The target is bacteriohemerythrin from Oxalobacteraceae.

Target sequence: MSVTIHSGFPVLGMPAMDESHHRLADELNAIGLVRDQEFVEWYPPLVAAIERDFREEELLMEVVGVESFQAHVEQHARMLSALHHAAPRVQAGEVALGRQVVAELAEWLRFHIASMD

Starting binder: DDLDEDEREAFRAKLEFFKSWFSKVYKKYEKLDPAAISSRAREVAERIKELLERAEKAGGADDFSDSFWEELFLQVSLFFLLVILLEIFNLN

Every structure here is modelled, so each effect on binding is a prediction rather than a measurement.

## Leu78 and Leu81

What happens if we swap the binder's leucine 78 to phenylalanine and leucine 81 to arginine? Leu78 only grazes the target, while Leu81 rests against target Gln75, Met79 and Trp108.

The pair is predicted to be strongly deleterious, and no reliable bound arrangement emerges. Placing a charge beside methionine and tryptophan is a plausible cause, though either swap could contribute. The starting design remains the running best.

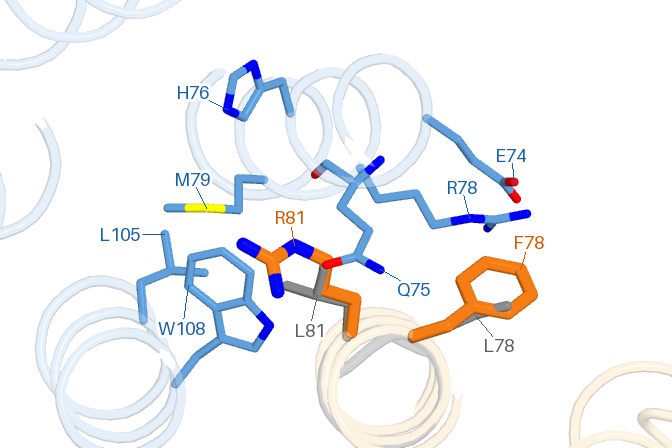
Leucine 81 to arginine and leucine 78 to phenylalanine are overlaid on the earlier pose, with old side chains gray, new ones orange and target residues, including Met79 and Trp108, blue. Dashes in these pictures mark polar contacts in a single prediction; the text follows the consensus of the predictions, so the two can differ.

## Lys28 and Ile88

Binder Lys28 forms a salt bridge with target Glu104, and binder Ile88 touches target Gln100 and Val101. What follows from lysine 28 to histidine with isoleucine 88 to glutamine?

By the model, this variant is far less likely to bind, and its placement is uncertain. Histidine is mostly uncharged and glutamine is polar, so the swaps may sacrifice both a charge pair and a hydrophobic contact.

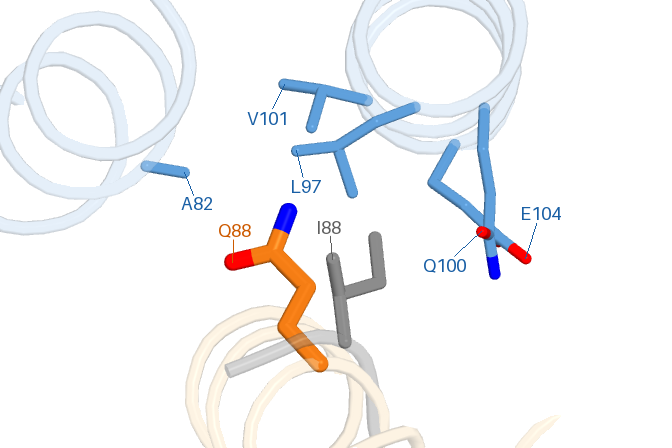
Isoleucine 88 to glutamine is overlaid on the earlier pose near target Gln100 and Val101.

## Trp21 and Leu74

How about tryptophan 21 to leucine and leucine 74 to asparagine? The binder's Trp21 lies on target Phe111, and its Leu74 touches target Ser68 and Ala71, with a backbone hydrogen bond to Gln75.

The modelled interaction gets weaker. Leu21 still meets target Phe111, and Asn74 hydrogen-bonds to target Gln75, but binder Ser77 loses its own bond to that glutamine. Binder Phe17 also leaves target Ala114 and Ser115, so the cost may lie in disturbed neighbors.

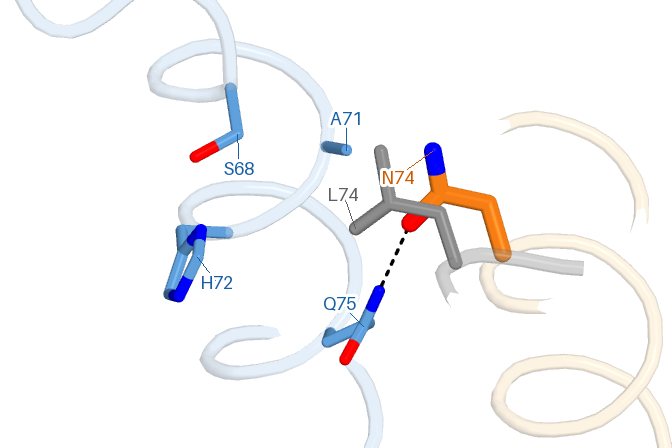
Leucine 74 to asparagine appears with target Ser68, Ala71 and Gln75.

## Lys24 and Phe89

Binder Lys24 pairs with target Glu107, and binder Phe89 leans on target His85. Where do lysine 24 to glutamate and phenylalanine 89 to asparagine take us?

Together they are predicted to be deleterious. Neither new side chain keeps a lasting hold on the target. The lost salt bridge and aromatic contact probably outweigh the packing gained elsewhere.

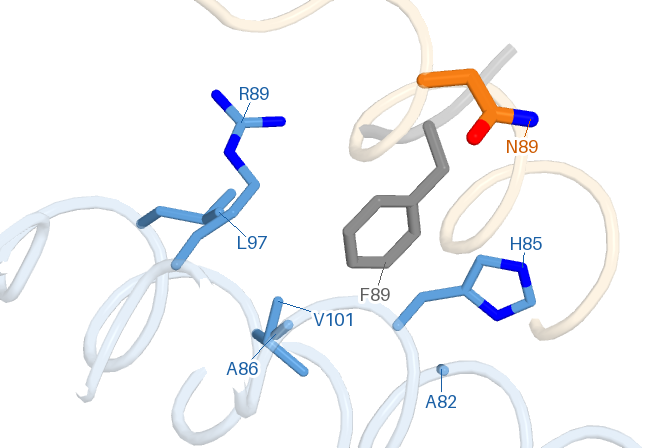
Phenylalanine 89 to asparagine is drawn near target His85 and Arg89.

## Leu74 and Leu81

Suppose we swap leucine 74 to lysine and leucine 81 to methionine. With the first leucine on target Ser68 and Ala71, and the second on target Gln75, Met79 and Trp108, what do you expect?

Binding becomes much less likely in the model, which finds no convincing complex. Methionine is a mild replacement for leucine, making the new charge the more obvious suspect, but this variant cannot separate them.

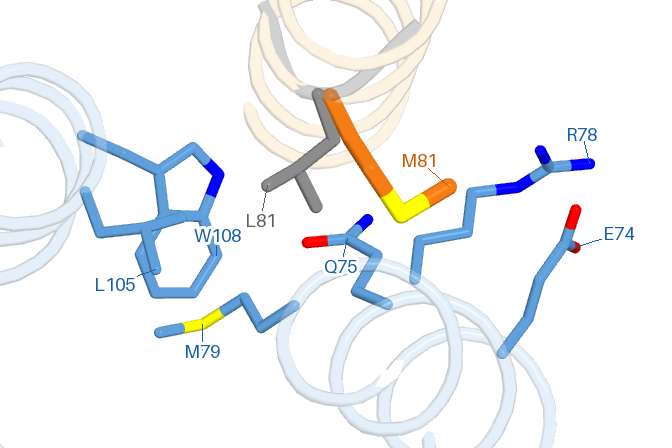
Leucine 81 to methionine is laid onto the earlier pose beside target Met79 and Trp108.

## Phe73 and Leu91

Binder Phe73 sits against target Phe111, His112 and Ser115, while Leu91, in the binder's tail, has no regular partner. What do phenylalanine 73 to aspartate and leucine 91 to glutamine do?

The prediction is strongly deleterious, with no dependable binding geometry. A small charged group probably cannot replace a ring against this largely aromatic patch.

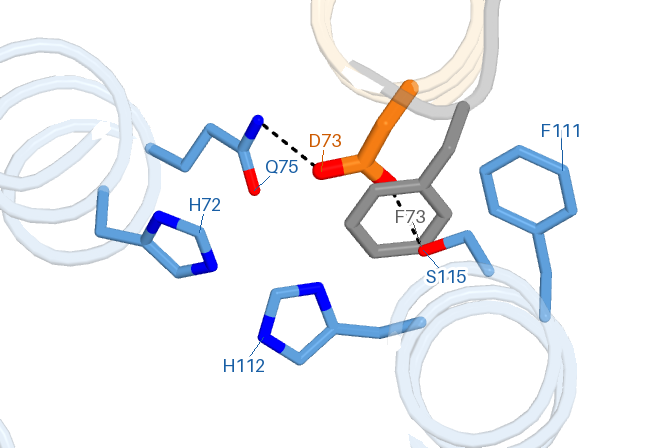
Phenylalanine 73 to aspartate is shown with target Phe111, His112 and Ser115.

## Phe18 and Phe89

And phenylalanine 18 to aspartate, with phenylalanine 89 to tyrosine? From the binder's first helix, Phe18 reaches target Phe111 and Ser115; from its third, Phe89 reaches target His85.

The model rates this variant far less likely to bind and cannot place it reliably. Tyrosine preserves a ring, so the likelier cause is trading hydrophobic packing for a charge beside target Phe111.

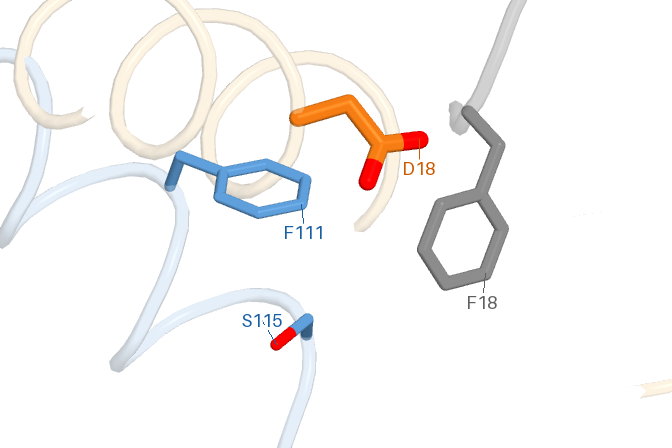
Phenylalanine 18 to aspartate is superimposed on the earlier pose by target Phe111 and Ser115.

## Phe73 and Leu91 again

Binder Phe73 still touches target Phe111, His112 and Ser115, and binder Leu91 is still free. What if we swap phenylalanine 73 to tyrosine and leucine 91 to tyrosine?

The modelled interaction gets stronger, and this variant becomes the running best. Tyr73 keeps the ring's contacts, reaches target His72 and hydrogen-bonds to target His112. Tyr91 settles on target Leu97 and makes a backbone hydrogen bond to target Arg89. Either swap could help, since both add polar contacts alongside packing.

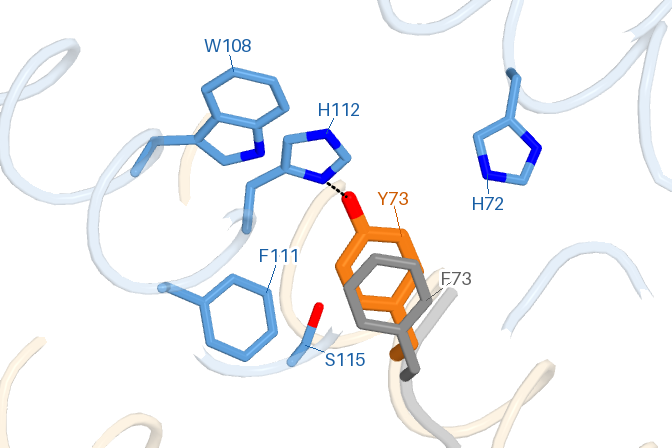
Phenylalanine 73 to tyrosine appears among target His72, Phe111, His112 and Ser115.

## Ser77 and Ile88

Binder Ser77 hydrogen-bonds to target Gln75 and Trp108. Binder Ile88 touches target Ala82 and Val101, with a backbone hydrogen bond to Arg89. How do serine 77 to tyrosine and isoleucine 88 to tryptophan fare?

They are predicted to be highly deleterious, leaving no trustworthy pose. Both positions already lie against the target, so large rings may not fit, and serine's hydrogen bonds are probably lost.

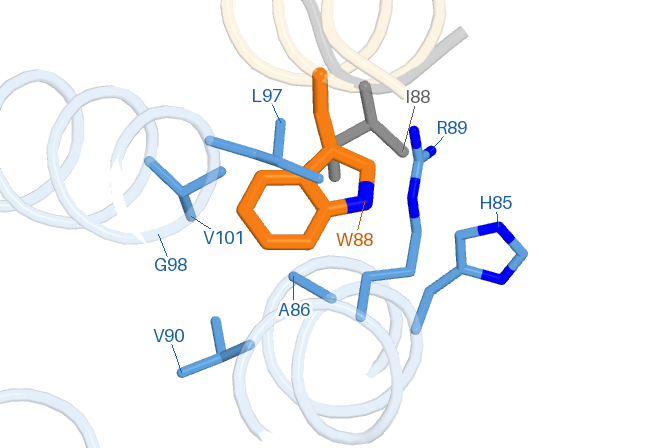
Isoleucine 88 to tryptophan is overlaid on the earlier pose near target Arg89, Leu97 and Val101.

## Leu78 and Phe80

What comes of leucine 78 to asparagine and phenylalanine 80 to methionine? Binder Leu78 brushes target Gln75 and Arg78, while binder Phe80 lies across target Glu107, Trp108 and Phe111.

This variant is more likely to bind, by the model, and both swaps carry forward. Asn78 makes only light contact, Met80 keeps target Trp108 and Phe111, and binder Leu81 regains that tryptophan. Flexible methionine may let its neighbors settle, or asparagine may better suit its polar surroundings.

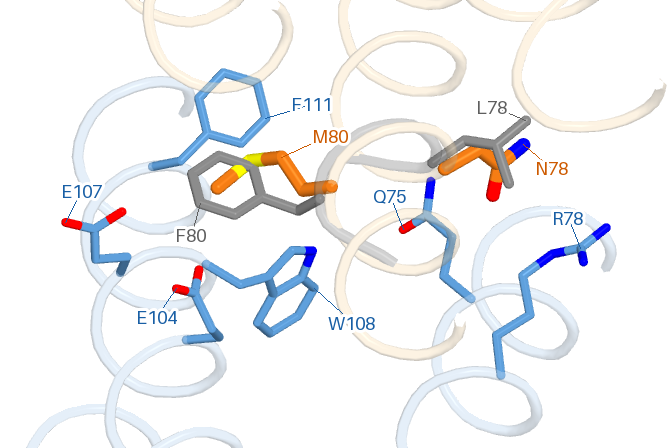
Phenylalanine 80 to methionine and leucine 78 to asparagine are drawn with target Gln75, Arg78, Trp108 and Phe111.

## Glu70 and Leu81

Binder Glu70 just reaches target Ser68, and binder Leu81 now contacts target Gln75, Arg78, Met79 and Trp108. What would you predict for glutamate 70 to lysine with leucine 81 to phenylalanine?

The modelled interaction gets much weaker. Phe81 holds only target Arg78, binder Ser77 loses its bond to target Trp108, and binder Phe17 slips from target Ala114 and Ser115. The interface seems to seat poorly, but we cannot assign that to the ring or the charge reversal alone.

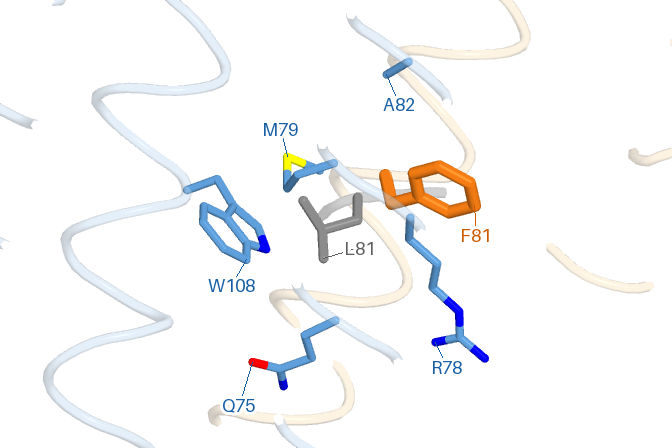
Leucine 81 to phenylalanine is shown near target Arg78, Met79 and Trp108.

## Asp1 and Ile37

The binder's Asp1 and Ile37 lie in loops, without sustained target contact. What is the effect of aspartate 1 to serine and isoleucine 37 to arginine?

The pair is predicted to be beneficial and joins the running best. Neither new residue engages the target, so the contacts do not explain the gain.

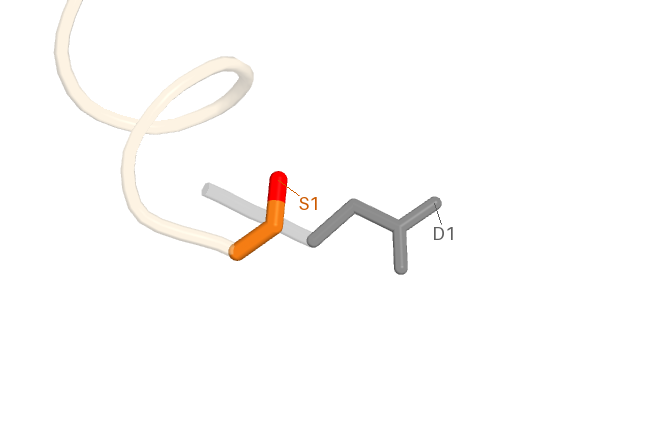
Aspartate 1 to serine is shown, with no target residue near enough to draw.

## Met80 and Leu82

Binder Met80 rests on target Trp108 and Phe111, and binder Leu82 skims target Arg78. Which way do methionine 80 to lysine and leucine 82 to phenylalanine move the design?

It becomes far less likely to bind, by the model. Yet Lys80 forms salt bridges with target Glu104 and Glu107, and Phe82 packs against target Arg78. Meanwhile, position 80 gives up target Phe111, and binder Tyr91 loses target Arg89. New charge pairs apparently need not repay the loss of hydrophobic contact.

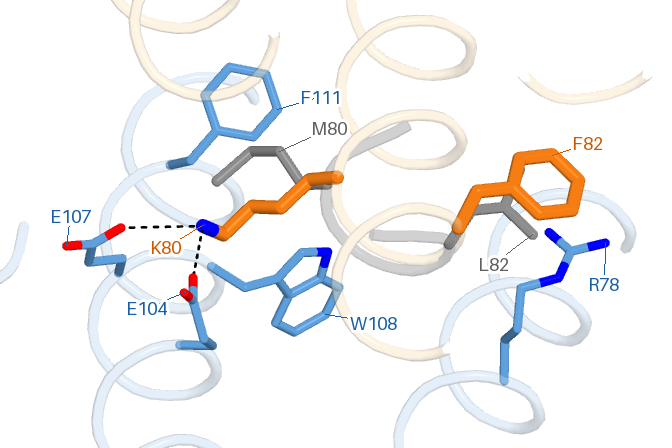
Methionine 80 to lysine and leucine 82 to phenylalanine appear with target Arg78, Glu104, Glu107 and Trp108.

## Phe18 and Trp21

What about phenylalanine 18 to tryptophan and tryptophan 21 to methionine? Both binder residues touch target Phe111, and Trp21 also spans target Glu107 and Arg110.

The predicted effect is strongly deleterious. Both replacements meet only target Phe111, and binder Phe17 again loses target Ala114 and Ser115. The earlier variant with Leu21 shows that same loss, suggesting that a broad ring at position 21 helps seat the first helix.

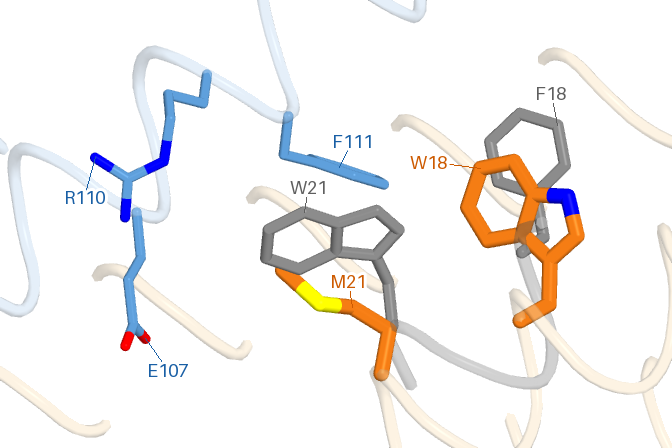
Tryptophan 21 to methionine and phenylalanine 18 to tryptophan are drawn beside target Glu107, Arg110 and Phe111.

## Arg40 and Phe89

Arg40, on the binder's second helix, sits near the like-charged target Arg78, while binder Phe89 touches target His85. What do arginine 40 to leucine and phenylalanine 89 to methionine bring?

The variant is predicted to be about neutral, so the running best stands. Neither new residue stays in contact with the target. Relief from repulsion may offset the lost ring contact, or neither may matter much.

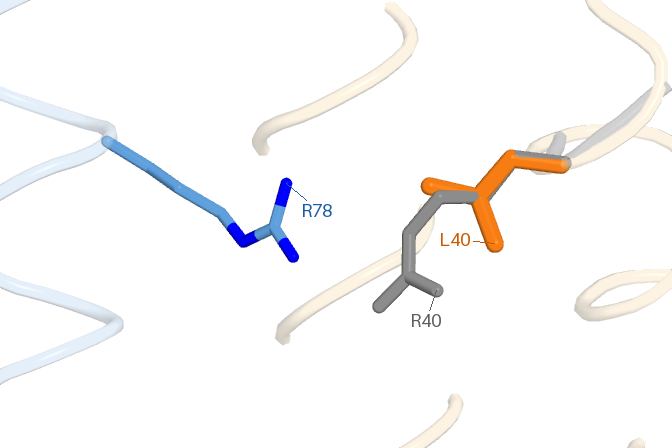
Arginine 40 to leucine is shown with target Arg78.

## Leu81 and Leu82

Binder Leu81 contacts target Gln75, Arg78 and Trp108, and binder Leu82 only brushes that arginine. How does leucine 81 to phenylalanine behave alongside leucine 82 to aspartate?

The modelled interaction strengthens, giving a new running best. Phe81 nestles among target Arg78, Met79, Leu105 and Trp108, while Asp82 forms a salt bridge with target Arg78. Beside Lys70, the same ring reached only that arginine, so its fit appears to depend on context. Perhaps the salt bridge helps position it.

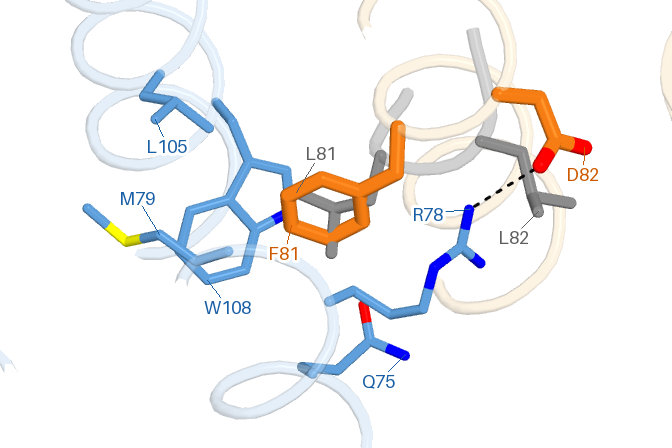
Leucine 81 to phenylalanine and leucine 82 to aspartate appear with target Arg78, Met79, Leu105 and Trp108.

## What the target wants

That variant is the overall best, and by the model it is far more likely to bind than the start. It carries Ser1, Arg37, Tyr73, Asn78, Met80, Phe81, Asp82 and Tyr91.

Final binder: SDLDEDEREAFRAKLEFFKSWFSKVYKKYEKLDPAARSSRAREVAERIKELLERAEKAGGADDFSDSFWEELYLQVSNFMFDVILLEIFNYN

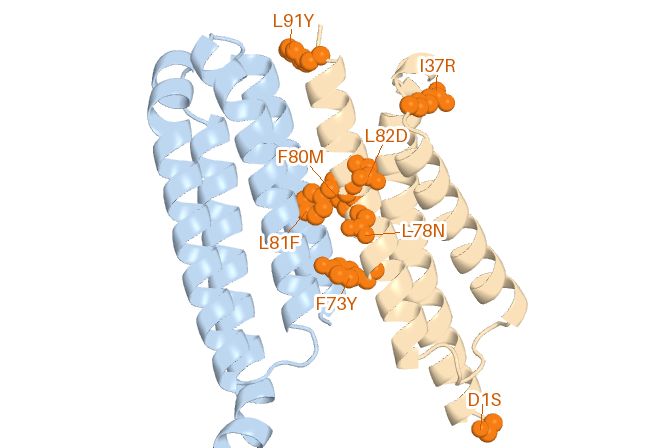
The final complex has the target pale blue, the binder pale orange and side chains that differ from the start as orange spheres.

Because the swaps come in pairs, lessons about single positions remain inferences. The predictions favor hydrophobic cover for target Phe111 and Trp108, supplied by rings at binder positions 17, 18, 21, 73 and 81, together with Val76 and Met80. Farther along, they favor keeping binder Ile88 against target Ala82 and Val101, with binder Tyr91 extending the interface to target Arg89 and Leu97.

Polar groups are favored where they find partners without displacing that packing. Binder Tyr73 bonds to target His112, small binder Ser77 to target Gln75 and Trp108, and binder Asn78 and Asp82 to target Arg78, while binder Lys28 pairs with target Glu104.

The predictions argue against charges at binder positions 18, 73, 74, 80 and 81, smaller side chains at 21, a bulky ring at 77, and either glutamine or tryptophan at 88.